# Mutating a nanobody against a TlpA disulfide reductase family protein

The target is a TlpA disulfide reductase family protein from Rhodospirillales.

Target sequence: MVSILTRLALGRFIHLSAFVAIAFWGATAGAAEPPKFAGISGDFSPIDPPEQIAAPKFQDKMGQPVGLDDFKGKVVVLNFWATWCPPCVAEMPALDQLQSDLGGKDFAVVAVSTDRQGIKKSAPFYRRAGIKNLSLYNDTRGSLQEAFQARSLPFTVVIDREGRLVGRIEGAAQWDSTAAKALIAHYLKGNAS

Starting nanobody, numbered sequentially along the chain: EVQLQASGGGLVQPGGSLRLSCAASGIISDIILVSWYRQAPGKQREVVATIILTGFTFYQDSVEGRFTISRDMAKNTVYLQMNSLKPEDTAVYFCNAYTRGPFVKSYWGQGTQVTVSS

Predicted complex (target, then binder):
């Protein structure tokens, strides 16, 4: 008589305690959806969960290797462009202004020229178009472009502080707009919050 | 809003010249660059030449040294001077303008036919 009651009592208490603990820990809020940001060819497309990309190195203005790891801790707007690409050229002043407005320890615009002649094409463009705030980067082999599947230009991805891909947008966009800055502010808070 | 009117196409002999015109009207103060594109039969549209607000110009390699893009700010018109024309320059030519605003927009003119044949 006593052994049956003791088994049933222990079984019910253990079962009830496990159920209550699971219920409380299962109520975590998901990440907030980023604000919408529209470009000429389509909207910013979020990637959730964030994606780790094995990105090859690209080149700085001196031809030295640079990796996305050099930007960890920052939200990065990684932009693929070329001097021969009118929509790329059309958005470059806005990207330059965005770097002026938000660039620092927490944020960078990384504009990477895909011109095969590298700095021989991209440097004269910066000088003559009055680009003042963007650093000069080149992907002359196209390996970084291929890693992000940037098959049309301009192509832009957003990288979080942990170096993960959080979204992409094809085509030109107004990167110095309130909408663009709201998108960036979301990622400045989101993964760190 | 921007309206573009392209003109000046025609039939020429190889080695000949044409000047295309792209007249802009509407809210033209927002224009940040103008480009000439061309589309040959069975091919995709390709950029030929571009001029930006600062007056900087750039060209497709196959036309550099033969074609010159320029602007007349008083007439709100962009020109494409095409010299030493070749049969491979035969195409419909279009002008396109990008504008600054809440987001980037572009506007197309109607095409003008250029035919280079002997």
């Amino acid at each position: 008589m006593v052994s049956i009651l003791t088994r049933l009592a222990l079984g019910r208490f253990i079962h009830l305690s496990a159920f209550v603990a699971i219920a409380f820990w299962g109520a975590t809020a998901g990440a907030a959806e980023p604000p919408k940001f529209a470009g000429i060819s389509g909207d910013f497309s979020p990637i959730d969960p964030p994606e780790q990309i094995a990105a090859p190195k690209f080149q700085d203005k001196m031809g030295q290797p640079v990796g996305l790891d050099d930007f960890k801790g920052k939200v990065v707007v990684l932009n693929f462009w070329a001097t021969w690409c009118p929509p790329c050229v059309a958005e470059m002043p806005a990207l330059d202004q965005l770097q002026s407005d938000l660039g620092g320890k927490d944020f960078a615009v990384v504009a990477v020229s895909t011109d095969r002649q590298g700095i021989k094409k991209s440097a004269p463009f910066y000088r003559r178009a009055g680009i003042k705030n963007l650093s000069l980067y080149n992907d002359t082999r196209g390996s970084l472009q291929e890693a992000f599947q940037a098959r049309s230009l301009p192509f832009t991805v957003v990288i979080d502080r942990e170096g993960r891909l959080v979204g992409r947008i094809e085509g030109a966009a107004q990167w110095d707009s309130t909408a663009a800055k709201a998108l960036i502010a979301h990622y400045l808070k989101g993964n760190a919050s | 809003e921007v309206q573009l009117q392209a003109s000046g196409g025609g039939l020429v002999q190889p080695g000949g010249s044409l000047r295309l015109s792209c007249a802009a009207s509407g809210i033209i103060s927002d224009i940040i660059l103008v480009s000439w594109y061309r589309q040959a039969p069975g091919k995709q549209r390709e950029v030929v030449a571009t001029i930006i607000l600062t007056g900087f110009t750039f060209y497709q390699d196959s036309v550099e040294g033969r074609f010159t893009i320029s602007r007349d700010m008083a007439k709100n018109t962009v020109y494409l001077q095409m010299n030493s024309l070749k049969p491979e320059d035969t195409a419909v030519y279009f002008c396109n303008a990008y504008t600054r605003g809440p987001f980037v927009k572009s506007y197309w003119g109607q095409g003008t036919q250029v035919t280079v044949s002997s």

All structures and binding effects described here were predicted by computation, not observed in experiments.

## Round 1

The first mutation put leucine in place of Val104, a CDR3 residue resting against the target's Ala172, Ala173 and Gln174. The variant scored above the starting design and became the incumbent. Leu104 kept those neighbors, reached target Ile40, Ala90 and Glu91, and made a backbone hydrogen bond to Gln174. The longer side chain probably filled space that valine left open.

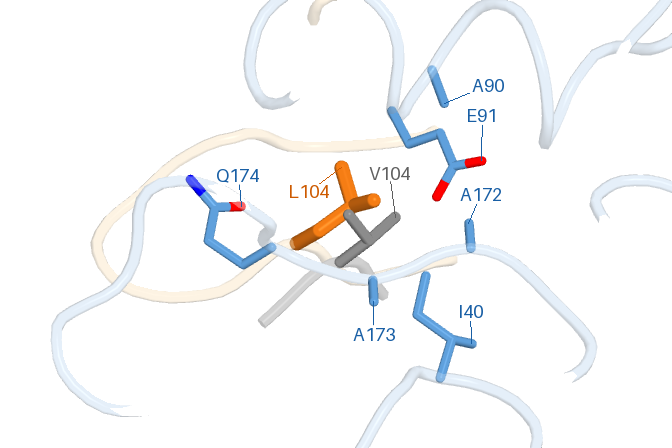
Leucine in place of Val104 near target Ile40, Ala90 and Gln174, with the old side chain gray, the new one orange and target residues blue. Each close-up shows one of several predicted models, with close polar atoms joined by dashes; the discussion ignores those that don't recur across predictions.

## Round 2

Leucine went in place of Phe56, which lay against target Arg128 from CDR2, and valine in place of Leu104, which bridged target Ala90 and Gln174. This pair scored far below the incumbent. Leu56 still met Arg128, but Val104 retained only Ile40 and Gln174. Undoing the previous gain probably contributed, though Leu56 may have too.

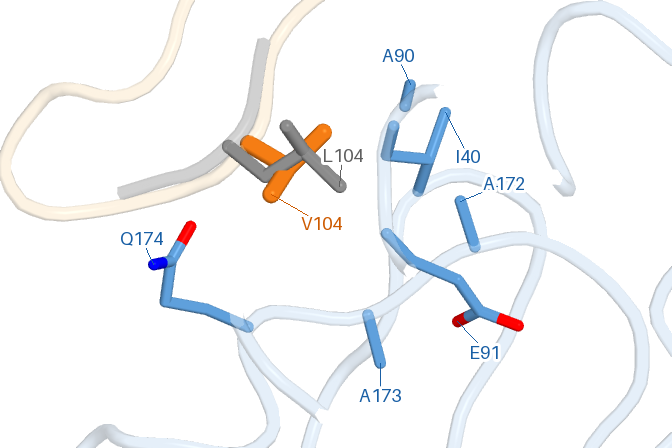
Valine in place of Leu104, with target Ile40, Ala90 and Gln174.

## Round 3

CDR3 received methionine in place of Phe103, which only grazed target Gln174, and glutamine in place of the closely fitted Leu104. The variant underperformed badly in silico, with no reliably modelled complex. A polar amide may sit poorly beside target Ile40 and Ala90, but the two mutations could not be separated.

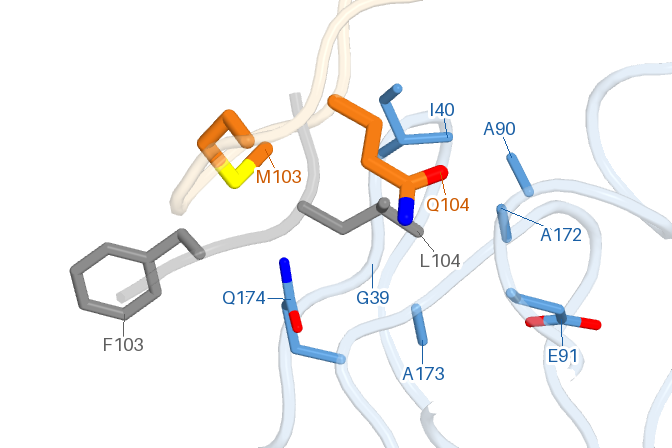
Glutamine in place of Leu104 and methionine in place of Phe103, near target Ile40, Glu91 and Gln174.

## Round 4

In CDR1, isoleucine went in place of Leu33 and leucine in place of Ser35. The old residues touched the target helix, Leu33 at Val89 and Ala90, and Ser35 at Pro86. The result was far inferior by the score. Its placement on the target was uncertain, so crowding around Pro86 is only a guess.

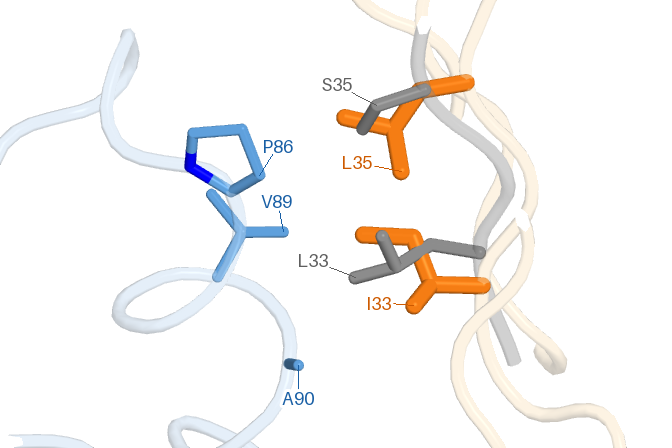
Isoleucine in place of Leu33 and leucine in place of Ser35, with target Pro86, Val89 and Ala90.

## Round 5

CDR2 took phenylalanine in place of Ile52, a neighbor of target Ala129, and aspartate in place of Phe56, beside target Arg128. The design scored far below the incumbent. Asp56 formed a salt bridge with Arg128, but Phe52 shifted to target Val89, and the nanobody's Thr54 lost its hydrogen bond to the Arg128 backbone. An exposed ion pair apparently could not compensate for the disturbed fit.

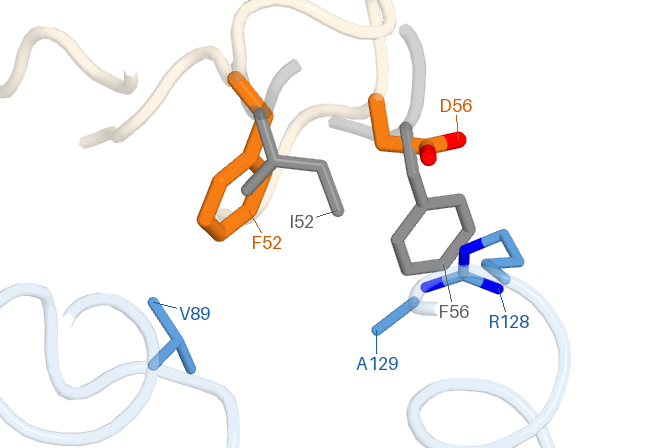
Phenylalanine in place of Ile52 and aspartate in place of Phe56, with target Val89, Arg128 and Ala129.

## Round 6

Next came glutamate in place of Phe56, against target Arg128, and glycine in place of Leu104, against target Ile40 and its neighbors. The pair underperformed by a wide margin in silico and gave no dependable binding geometry. Removing hydrophobic surface at two separate sites is a plausible cause.

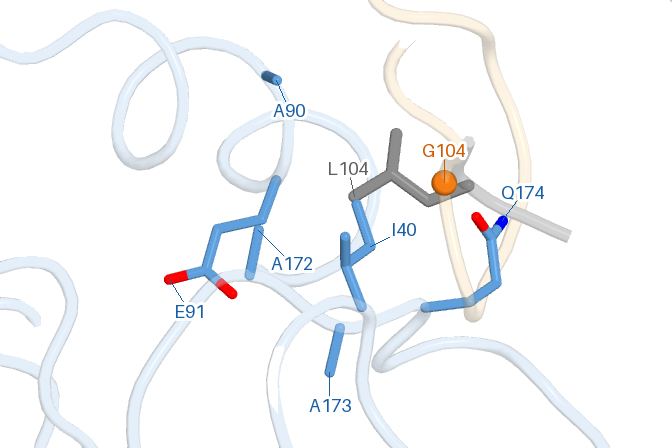
Glycine in place of Leu104, laid onto the earlier design's pose, with target Ile40, Ala90 and Gln174.

## Round 7

Leucine in place of Phe56, by target Arg128, was paired with tryptophan in place of Tyr98, a CDR3 residue touching target Ile40, Pro87 and Ala90. The variant scored about level with the incumbent, which stayed. Trp98 added target Ala172 and Leu56 added target Phe125, while the nanobody's Ile52 and Leu104 each lost some contact. The mutations may have been neutral or may have cancelled.

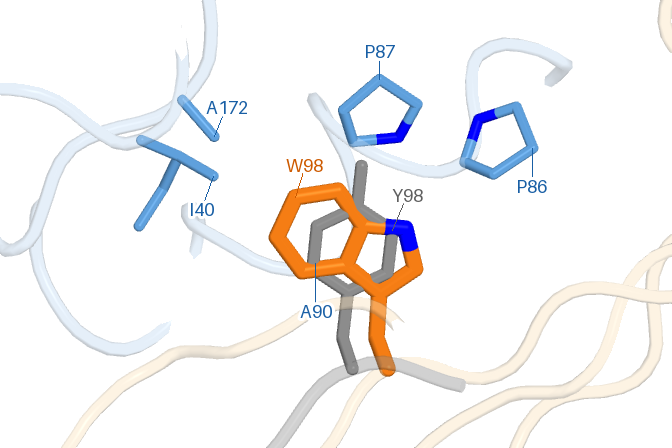
Tryptophan in place of Tyr98, with target Ile40, Pro87, Ala90 and Ala172.

## Round 8

Isoleucine in place of Leu33, against target Val89 and Ala90, was now tested alone. It scored far below the incumbent. Ile33 touched the same residues, so the contacts do not explain the drop; branching nearer the backbone may strain the fit. This mutation could have sufficed for the loss in round 4.

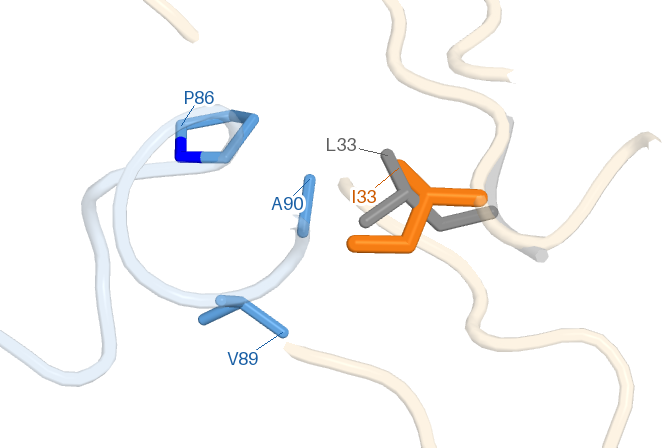
Isoleucine in place of Leu33, with target Pro86, Val89 and Ala90.

## Round 9

This round put tryptophan in place of Phe58, a CDR2 residue on target Thr83, and tryptophan in place of Tyr98, on target Ile40, Pro87 and Ala90. The pair outperformed the incumbent in silico, and both mutations were carried forward. Trp58 extended to target Trp84, Trp98 took over target Ala172 from Leu104, and the nanobody's Phe56 gained target Thr83 and Pro124. Broader nonpolar contact probably helped, though neither ring can be credited alone.

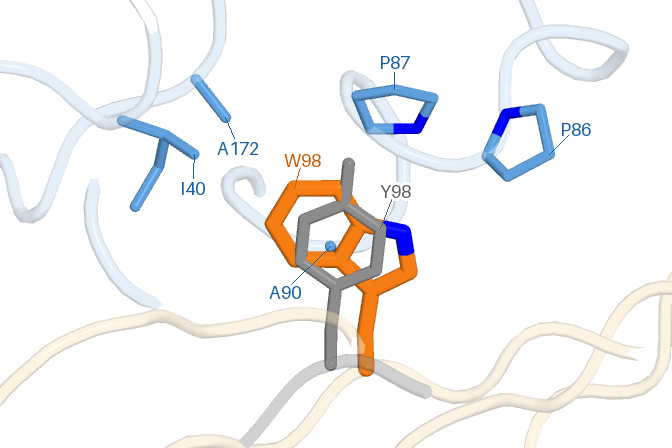
Tryptophan in place of Tyr98, with target Ile40, Pro86, Pro87, Ala90 and Ala172.

## Round 10

Tyrosine went in place of Leu104, which touched target Ile40, Ala90 and Glu91 and hydrogen-bonded through its backbone to Gln174. The variant was inferior by the score. Tyr104 bonded to the Ala90 backbone instead, while the nanobody's Ser35 and Tyr37 lost target Pro86. The ring seemed too large, nudging other residues out of contact.

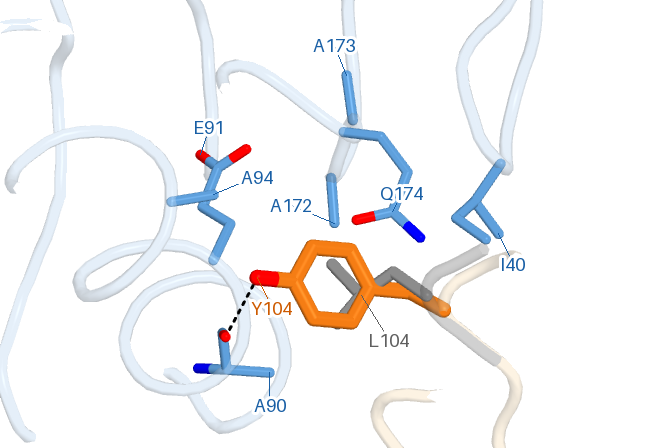
Tyrosine in place of Leu104, with target Ile40, Ala90, Glu91 and Gln174.

## Round 11

Lysine went in place of Thr54, which hydrogen-bonded to the target's Arg128 backbone, and tyrosine in place of Arg100, which touched target Pro93 and formed a salt bridge with Asp176. The design scored about even with the incumbent and was not kept. Lys54 only brushed the target, whereas Tyr100 lay against Pro93 and Ala94 and hydrogen-bonded to Asp176. These new contacts may have offset the lost ones.

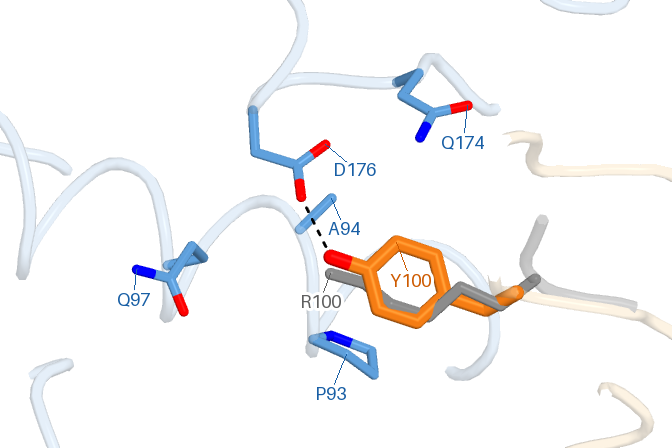
Tyrosine in place of Arg100, with target Pro93, Ala94 and Asp176.

## Round 12

The mutations were asparagine in place of Leu33, on target Pro86, Val89 and Ala90, and glutamate in place of Arg100, the partner of target Asp176. The variant scored far below the incumbent. Asn33 traded its nonpolar contacts for a hydrogen bond to the Pro86 backbone, and Glu100 merely skimmed target Gln174. Lost packing and repulsion from Asp176 could both have mattered.

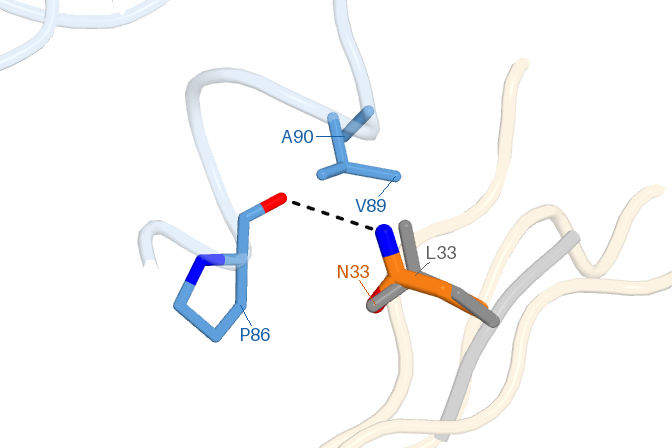
Asparagine in place of Leu33, with target Pro86, Val89 and Ala90.

## Round 13

Tryptophan was tried in place of Leu33, against the same stretch of target helix. It was far inferior by the score, and no trustworthy complex emerged. The indole was probably too bulky for the site.

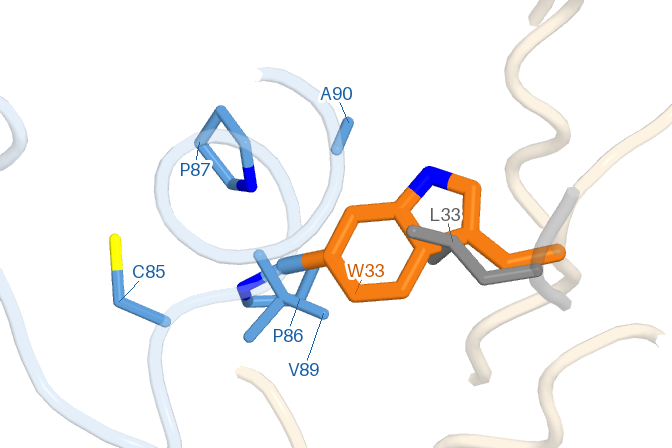
Tryptophan in place of Leu33, with target Cys85, Pro86, Val89 and Ala90.

## Round 14

Leucine went in place of Pro102, a CDR3 residue in marginal contact with target Gln174. In silico the variant roughly matched the incumbent, which remained. Leu102 made a backbone hydrogen bond to Gln174, perhaps too exposed to add much.

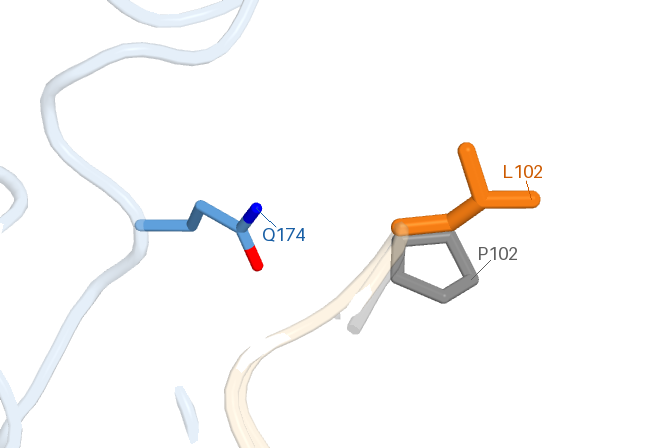
Leucine in place of Pro102, with target Gln174.

## Round 15

Isoleucine went in place of Gly101, also at the fringe of target Gln174. This scored below the incumbent. Ile101 found no lasting partner, and although the nanobody's Phe103 gained contacts, Ser35 and Tyr37 lost target Pro86 and Trp98 lost target Ala172. Glycine may permit a CDR3 turn that isoleucine distorts.

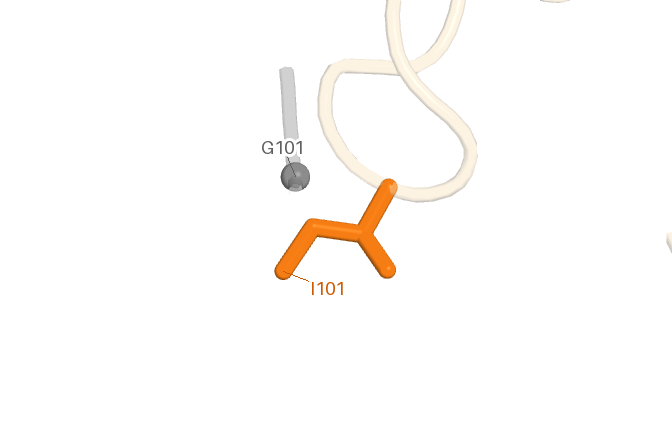
Isoleucine in place of Gly101, with no target residue close enough to be drawn.

## Round 16

Isoleucine was put in place of Trp58, which lay against target Thr83 and Trp84. The two designs were comparable by the score, and the incumbent stood. Ile58 reached both residues, suggesting that an aromatic ring was dispensable here.

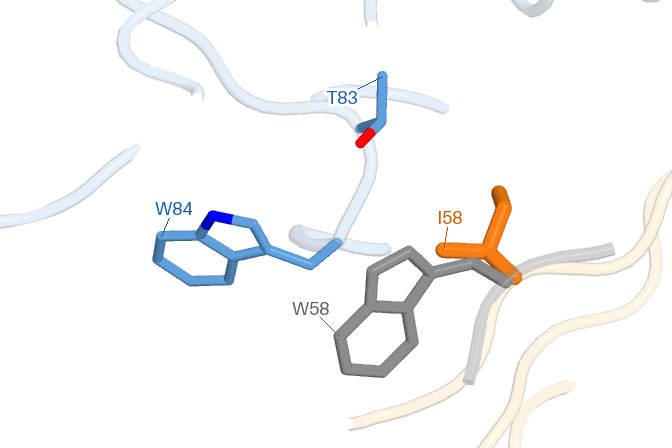
Isoleucine in place of Trp58, with target Thr83 and Trp84.

## Round 17

Phenylalanine went in place of Leu33, on target Pro86, Val89 and Ala90. It underperformed heavily in silico. Phe33 kept those contacts, but the nanobody's Ile32 lost Ala90, and Ser35 and Tyr37 lost Pro86. The ring probably propped its neighbors away from the helix.

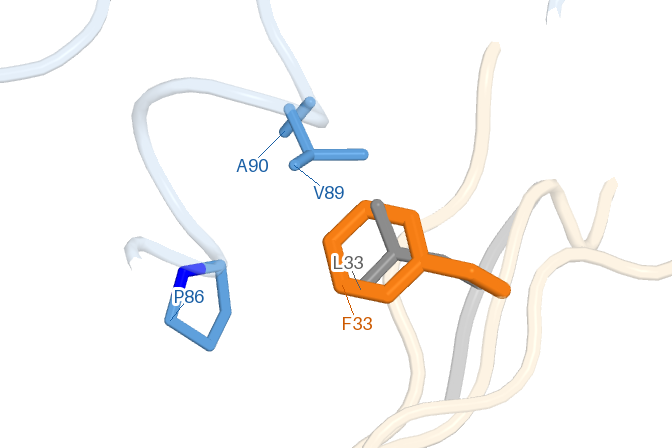
Phenylalanine in place of Leu33, with target Pro86, Val89 and Ala90.

## Round 18

Valine went in place of Thr54, bonded to the target's Arg128 backbone, and leucine in place of Trp58, on target Thr83 and Trp84. The pair scored below the incumbent. Val54 lacked the hydroxyl for that bond, Leu58 missed Trp84, and the nanobody's Phe56 lost target Thr83 and Pro124. CDR2 appeared to loosen, though either mutation could have been responsible.

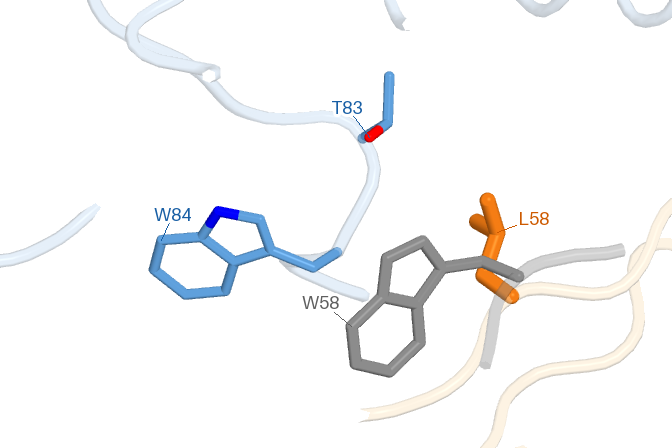
Leucine in place of Trp58, with target Thr83 and Trp84.

## The best design

The design from round 9 was the best overall, carrying Trp58, Trp98 and Leu104. It scored far above the starting nanobody, and its interface was predicted with confidence.

Final sequence: EVQLQASGGGLVQPGGSLRLSCAASGIISDIILVSWYRQAPGKQREVVATIILTGFTWYQDSVEGRFTISRDMAKNTVYLQMNSLKPEDTAVYFCNAWTRGPFLKSYWGQGTQVTVSS

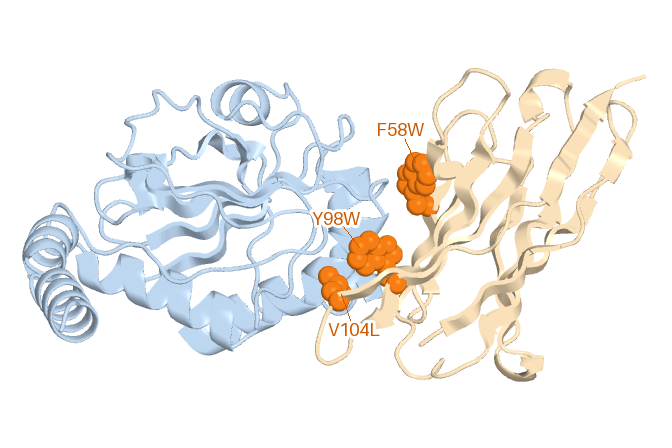
The final complex, with the target pale blue, the nanobody pale orange and side chains that differ from the start as orange spheres.

## What this target wants

The predictions favored closely fitted nonpolar side chains around the target's Pro86 to Ala90 stretch. Nanobody position 33 wanted leucine, since even its isomer scored far lower, as did aromatic rings. Position 104 also favored leucine, between target Ile40, Ala90 and Glu91, over smaller valine or larger tyrosine. An aromatic residue suited position 98, with tryptophan reaching target Ala172.

In CDR2, the predictions favored a hydrophobic residue at 56, against target Phe125 and Arg128, and one at 58 that reaches target Trp84, as tryptophan and isoleucine did. Thr54 and Arg100 supplied polar contacts but could be replaced together by lysine and tyrosine.

The models argued against replacing Gly101 with a bulky residue, and against any added bulk that pulls the nanobody's Ser35 and Tyr37 off target Pro86. Acids at 56 or 100 appeared only in far lower-scoring pairs, so they are suspect without being individually implicated. A new hydrogen bond or salt bridge did not rescue predicted binding when the surrounding packing suffered.